User: How does this starting minibinder sit on its target, integration host factor subunit beta from Candidatus Hydrogenedentes?

Target: MTKRDLVIKVAERLGFTQNMVGDVVQATLDTVTDCLAKGHRLEIRNFGVFEVKKRDARIGRNPRTGQEVAIGEKRVATFKPGKALKEYVEGAGPRPTFDDQQTES

Starting design: SIKEYLEILAGILEKLEEGLEALIDLVQEGKISEKTAEKAINYLEKAMEVLENKFEIVEDEYDAYDDEYDKELDALENRMENFKEDLALYYQQ

Computed backbone of the complex, before any changes:
Amino acid sequence: MTKRDLVIKVAERLGFTQNMVGDVVQATLDTVTDCLAKGHRLEIRNFGVFEVKKRDARIGRNPRTGQEVAIGEKRVATFKPGKALKEYVEGAGPRPTFDDQQTES
Amino acid sequence: SIKEYLEILAGILEKLEEGLEALIDLVQEGKISEKTAEKAINYLEKAMEVLENKFEIVEDEYDAYDDEYDKELDALENRMENFKEDLALYYQQ
Repeated sequence: MTKRDLVIKVAERLGFTQNMVGDVVQATLDTVTDCLAKGHRLEIRNFGVFEVKKRDARIGRNPRTGQEVAIGEKRVATFKPGKALKEYVEGAGPRPTFDDQQTES
Repeated sequence: SIKEYLEILAGILEKLEEGLEALIDLVQEGKISEKTAEKAINYLEKAMEVLENKFEIVEDEYDAYDDEYDKELDALENRMENFKEDLALYYQQ
């Protein structure tokens, strides 16, 4: 399934045009991208967590020569699925709701 | 428990780290042949592959909203990646 397929399915579900949904989906992805580029964490209850894992710069040593080598900082974007999503995918739980993170119900 | 399993994996990684440091010291002292050093590197790479497979099992059972072990998982994963980067330096020009 591609982004285009996702837009088509959402447009059918909501009764909106594909262009309108395409704009919303693009803006959503852009916002997630900007959040992660700033190193911020995005949590969606029952769906999962998008976050950036930062690996600090350090000094390694080349095992062949024993010489010190500078190893640069790295940033890795990650997605960690939530429990409810994993359970539903495995057929072990109900379809989760991906509602407001501030709501407990 | 996940905590006990993480401690076991961390202990294995510590021994691999010590092995690599000992190898580097022998290389710097001129006490090891290039052929023997290459065999030691290949052994460490294979042992690290086994450790990665075990860590993946733990990571698959981890709940993203249960942050009790999040820092321990992240710390161990970072040490494993550092070790892999150190091994990879062996092939650097």

Expert: The binder's helix 3 runs along the target's K53 to R64 stretch, offering acidic side chains to basic ones. Helices 1 and 2 gather around target R61, P63 and R64, while the loop after helix 2 reaches target I44, R45 and K80. All structures and binding changes here are computed predictions, not measurements. Each round makes swaps in the baseline, the best binder so far.

User: Binder Q28 touches target R61 and G66, and binder E59 pairs with target K80. After Q28K and E59D, is predicted binding more or less avid?

Expert: More avid, it seems, so both enter the baseline. Binder K28 keeps only its packing against target G66. Binder D59 retains the salt bridge and adds a backbone hydrogen bond, and the nearby loop gains hydrogen bonds too. The shorter acid may seat that loop better, but neither swap is isolated.

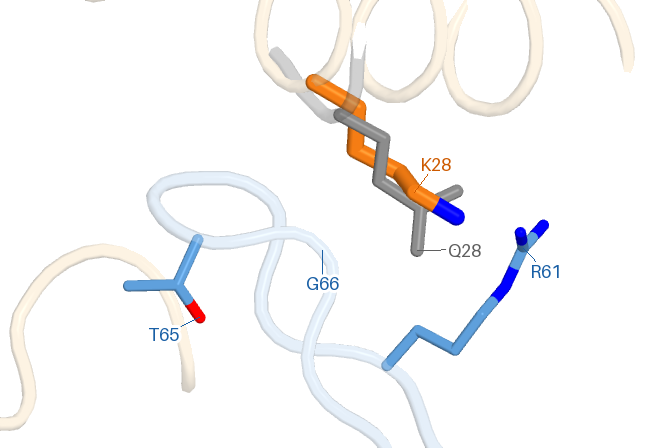
Q28K beside target R61, T65 and G66, with the old side chain gray, the new orange and target residues blue. Each close-up shows one of several predicted models, with close polar atoms joined by dashes; a bond that most other predictions lack is treated as absent in the text.

User: Binder Y65 rests on the target's I44 to V49 segment, while binder M80 has no lasting contact. Does the Y65D, M80L variant retain less predicted affinity?

Expert: No, about the same, and the baseline stands. Binder D65 hydrogen-bonds to the target's N46 backbone but gives up the ring's packing and approaches acidic target E43. A new bridge from binder E77 to target K80 replaces that of binder D59. The contacts don't readily explain this tolerance.

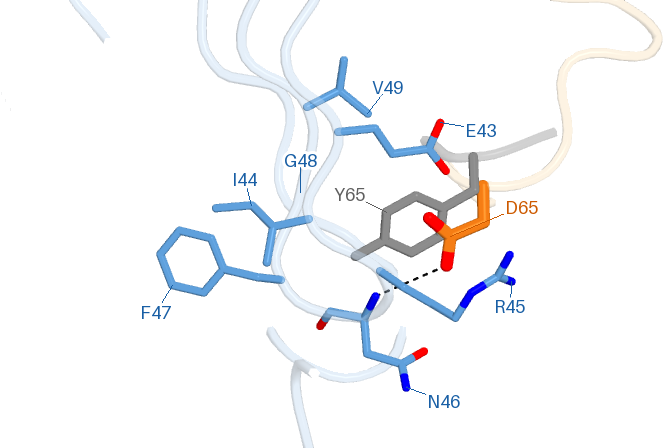
Y65D beside target residues E43 to V49.

User: In helix 3, E81 leans on target R55, and E85 pairs with target R55 and R58. What happens with E81A and E85N?

Expert: Binding is expected to deteriorate. Binder A81 only grazes target R55, and binder N85 forms no salt bridges. Shortening and neutralizing both acids probably suits this arginine-rich strand poorly.

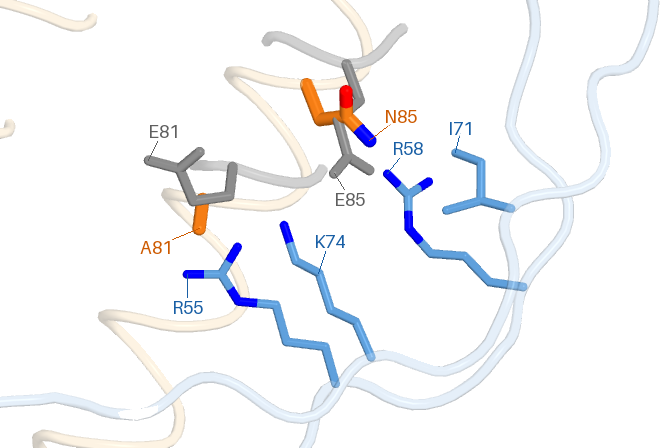
E81A and E85N near target R55, R58, I71 and K74.

User: I only have budget for predicted improvements. Does Y62I qualify, at a loop position that just brushes target K80 and K86?

Expert: It qualifies; modelled binding goes up, and Y62I is carried forward. Binder I62 hydrogen-bonds through its backbone to target K80, though binder D74 loses its bridge to target K53. The branched side chain may help position the loop's backbone.

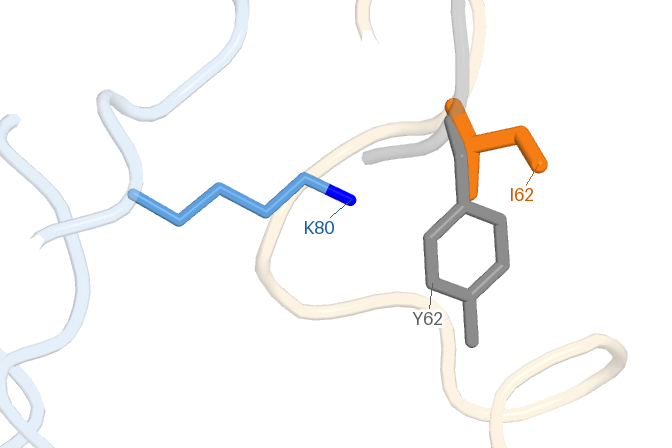
Y62I beside target K80.

User: Consider E81K and E85Q, replacing the acids facing target R55, R58 and K74. Do they raise, lower or preserve predicted binding?

Expert: They lower it. Binder K81 puts positive charge beside target R55, and binder Q85 trades salt bridges for a hydrogen bond to target R58. Poorer charge matching is the likely cause.

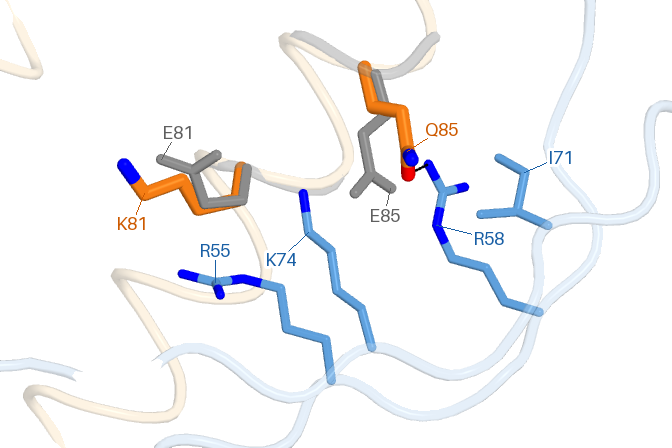
E81K and E85Q near target R55, R58, I71 and K74.

User: Binder E21 pairs with target R61, and binder Y65 hydrogen-bonds to the target backbone around N46. Do E21D and Y65F improve recognition?

Expert: No, predicted recognition worsens sharply, and no reliable bound arrangement emerges. Aspartate has less reach and phenylalanine lacks the hydroxyl, so either could be responsible.

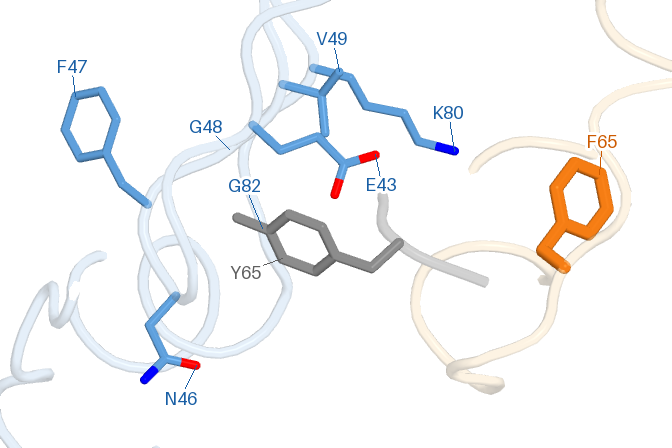
Y65F laid onto the baseline's pose, near target E43, N46, F47 and G48.

User: I41, in helix 2, sits against target P63. After I41M, is modelled binding more or less avid?

Expert: Far less, it seems. The binder's placement becomes too uncertain to read contacts. Compact, branched isoleucine may fit the proline ring better than flexible methionine.

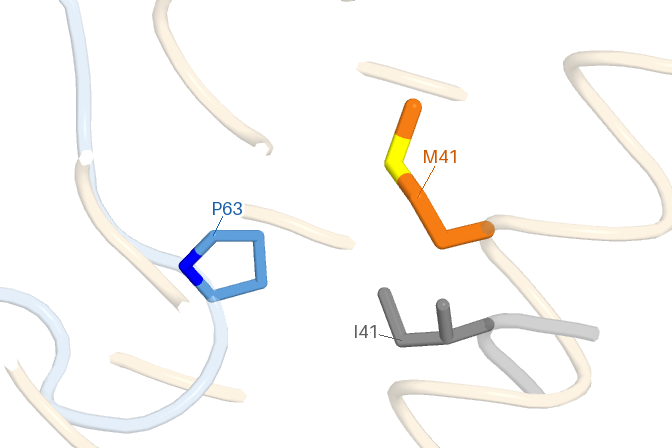
I41M laid onto the baseline's pose, beside target P63.

User: N82, in helix 3, hydrogen-bonds to target R55 and R58. Does N82D retain less predicted affinity?

Expert: Yes, much less. Binder D82 forms salt bridges with both arginines, while binder E21 loses its bridge to target R61. The local contacts look favorable and don't explain so large a drop.

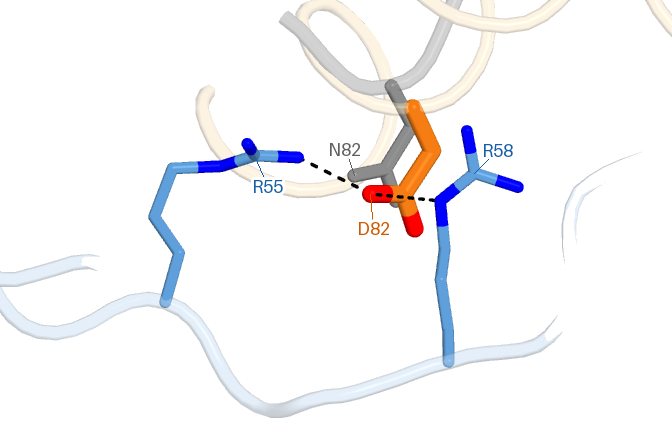
N82D beside target R55 and R58.

User: What happens when that same asparagine takes N82Q, together with Y90W, where the tyrosine lies against target P63 and R64?

Expert: Predicted binding deteriorates. Binder W90 keeps the tyrosine's contacts, but binder Q82 loses the side-chain hydrogen bonds to both arginines, and helix 1 contacts shift. Glutamine may be too long, though tryptophan could contribute.

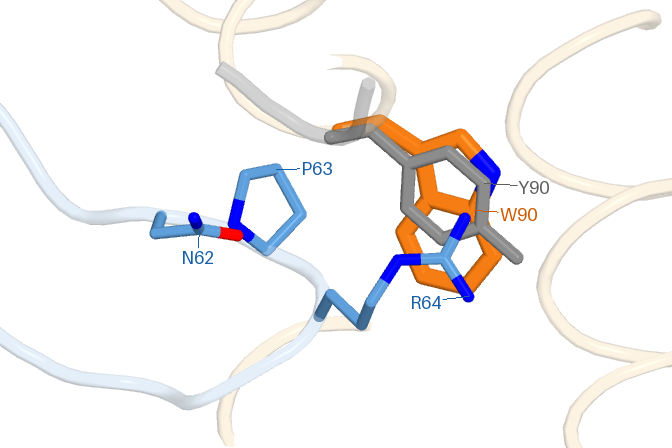
Y90W beside target N62, P63 and R64.

User: Binder K28 touches target G66, close to the like charge of target R61. Does K28W earn a place in my budget?

Expert: It doesn't; computed binding falls steeply, leaving no trustworthy pose. The bulky ring may crowd this turn of the target, outweighing any relief from repulsion.

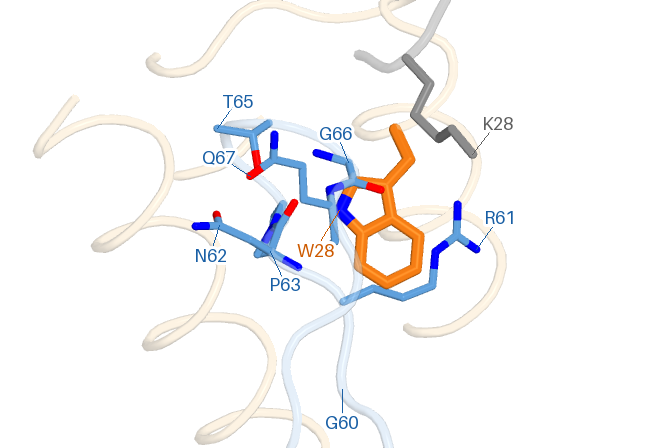
K28W laid onto the baseline's pose, near target R61, T65 and G66.

User: Consider I41L, at the contact with target P63, plus E85Q, at the bridges to target R55, R58 and K74. Is predicted binding raised, lowered or preserved?

Expert: Greatly lowered, with no dependable placement. Both positions also figure in earlier losses, so altered shape and lost charge may each matter.

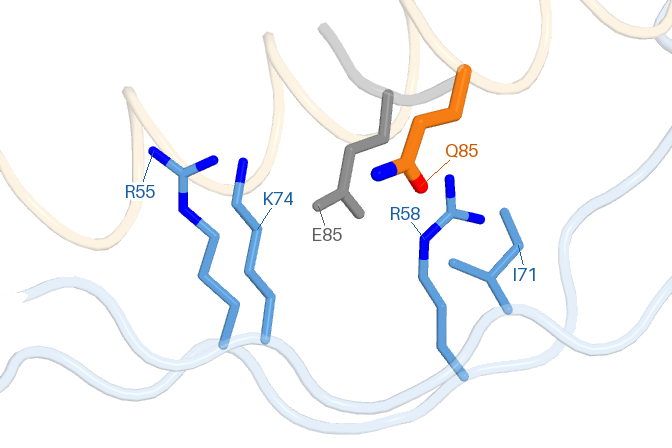
E85Q near target R55, R58, I71 and K74.

User: Binder E34 pairs with target R64, and binder L89 nestles among target R61, N62 and V69. Do E34R and L89M improve recognition?

Expert: No, modelled recognition is far worse, and the complex is too uncertain to describe. Binder R34 could repel target R64, and methionine could fit less snugly than leucine.

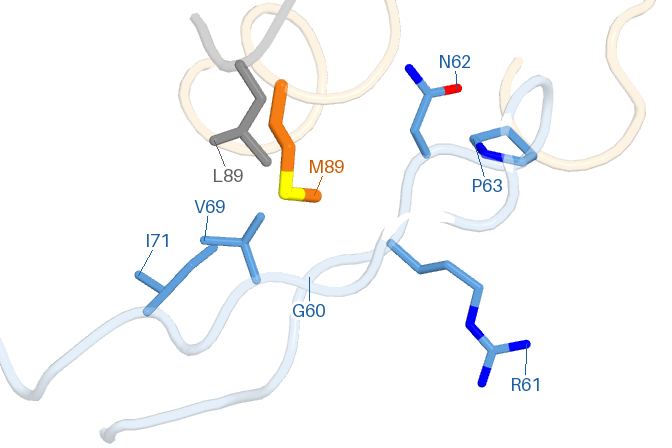
L89M near target R61, N62 and V69.

User: D86, in helix 3, forms a salt bridge with target R58. After D86S, is predicted binding more or less avid?

Expert: Less avid, it seems. Binder S86 offers that arginine only a hydrogen bond, and binder E85 loses its packing with target I71. A neutral hydroxyl probably cannot replace the charge.

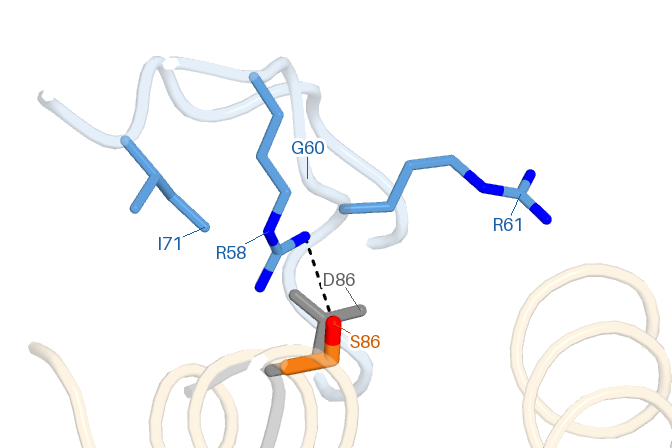
D86S near target R58, G60, R61 and I71.

User: Does L89H, replacing the leucine against target R61, N62 and V69, leave less predicted affinity?

Expert: Yes, far less. Binder H89 keeps the backbone hydrogen bond to target N62, but its packing moves from target R61 to I71. A flat, polar ring probably suits this partly hydrophobic site less well.

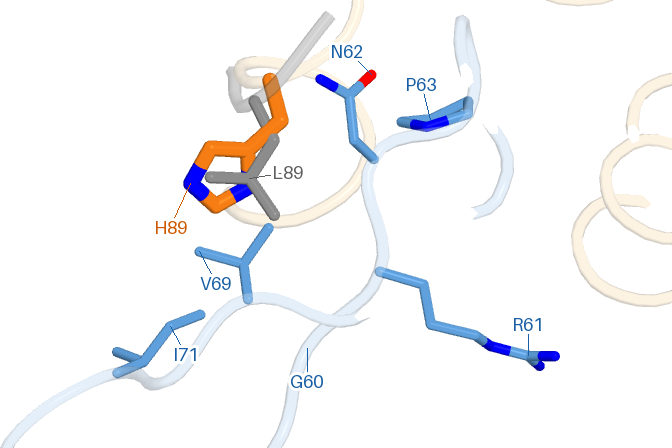
L89H near target R61, N62, V69 and I71.

User: Binder A64 rests against target K80. What happens with A64L plus L89V, at that same leucine site?

Expert: Binding is expected to deteriorate badly, and no convincing pose appears. Valine may underfill the site, or the added leucine may crowd the binder's loop.

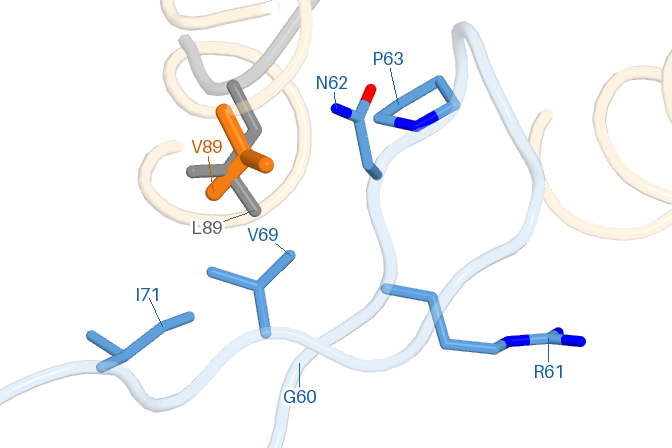
L89V near target R61, N62 and V69.

User: Binder V27 touches target T65, and binder N82 hydrogen-bonds to target R55 and R58. Does V27Y with N82D qualify for my budget?

Expert: It doesn't; predicted binding drops a long way. Binder Y27 lies against target R64 instead, and binder D82 again bridges both arginines. N82D alone causes a large loss, so the tyrosine's effect is unclear.

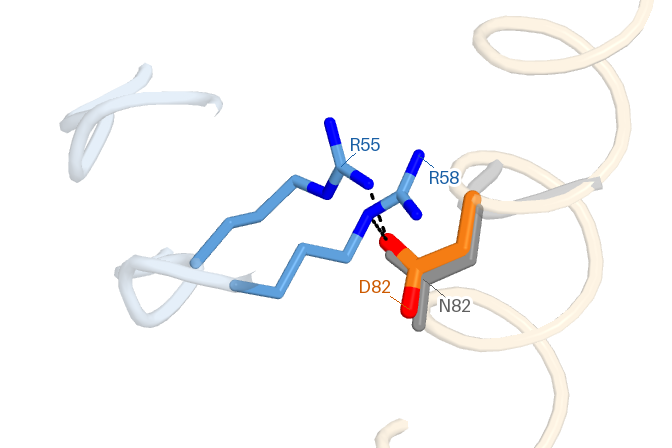
N82D beside target R55 and R58.

User: Consider Y65F and Y90E, replacing tyrosines that meet the target's E43 to V49 segment and its P63 and R64, respectively. Do they raise, lower or preserve predicted binding?

Expert: They roughly preserve it, so the baseline stays. Binder F65 still packs, without the tyrosine's hydrogen bonds. Binder E90 and E38 gain bridges to target R64, perhaps offsetting lost packing around target P63. This also casts suspicion on E21D in its earlier pairing with Y65F.

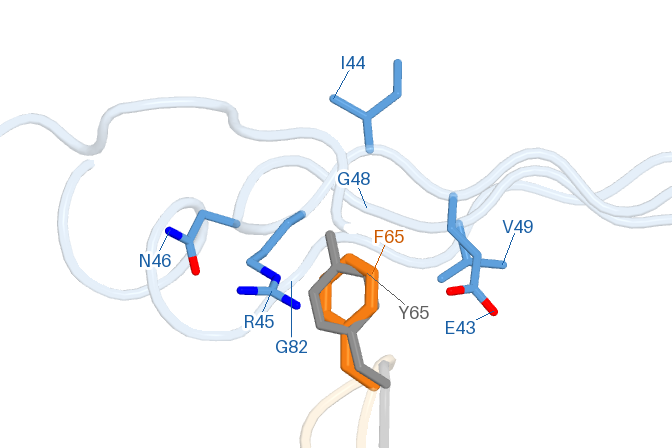
Y65F near target E43, I44, R45, V49 and G82.

User: D67, in the binder's loop, has no persistent contact. Does D67R improve recognition when paired with Y65F, at that same tyrosine site?

Expert: Yes, predicted recognition improves, and both join the baseline. Binder F65 loses the hydrogen bonds but extends its packing to target N46 and G82. Binder R67 lies against target R41 despite their like charges. Broader packing may explain the gain, though neither swap is tested alone.

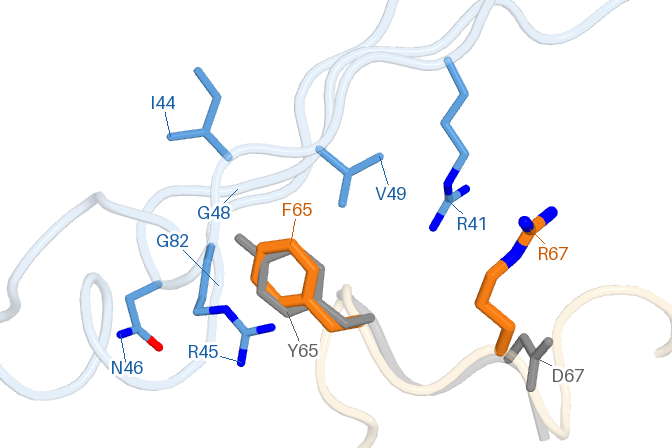
Y65F and D67R near target R41, I44, N46 and G82.

User: N53, in helix 2, has no stable contact with the target. After N53R, is modelled binding more or less avid?

Expert: Apparently neither, and the swap is not kept. Binder R53 finds no lasting partner either, which probably explains the level result.

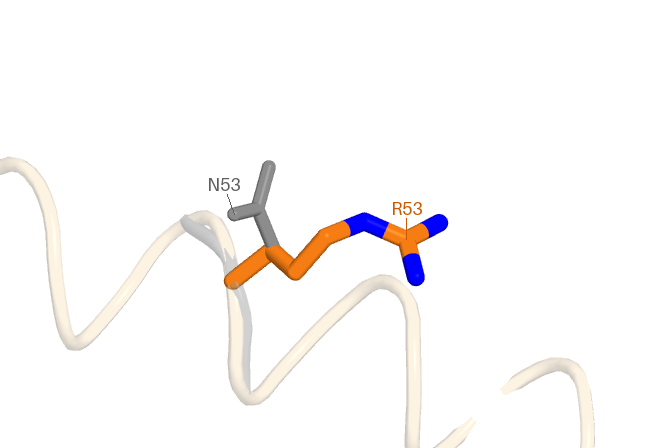
N53R, with no target residue close enough to draw.

User: Which design comes out best, and what does this target want?

Expert: The best carries Q28K, E59D, Y62I, Y65F and D67R. Its predicted binding is far better than the start's, with moderate confidence in the interface.

Final design: SIKEYLEILAGILEKLEEGLEALIDLVKEGKISEKTAEKAINYLEKAMEVLENKFEIVDDEIDAFDREYDKELDALENRMENFKEDLALYYQQ

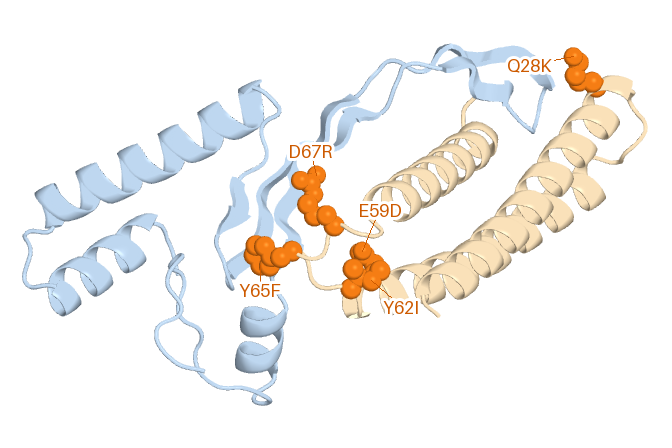
The final complex, with the target pale blue, the binder pale orange and changed side chains as orange spheres.

The predictions favor acids facing the target's basic residues: binder E81, E85 and D86 along target R55 and R58, and probably binder E21 and E34 at target R61 and R64. Binder position 82 is the exception, where neutral asparagine fares far better than aspartate. Shape appears to matter at binder I41, against target P63, and at binder L89, against target N62 and V69.

Modelled gains mostly involve the binder's loop region, with D59 and I62 by target K80, F65 by target I44 and R67 by target R41. Only Y62I is isolated, and a ring at binder position 65 does not look essential.

The predictions argue against methionine at binder position 41, histidine at 89, tryptophan at 28, aspartate at 82, and removing the helix 3 acids that face the target's arginines.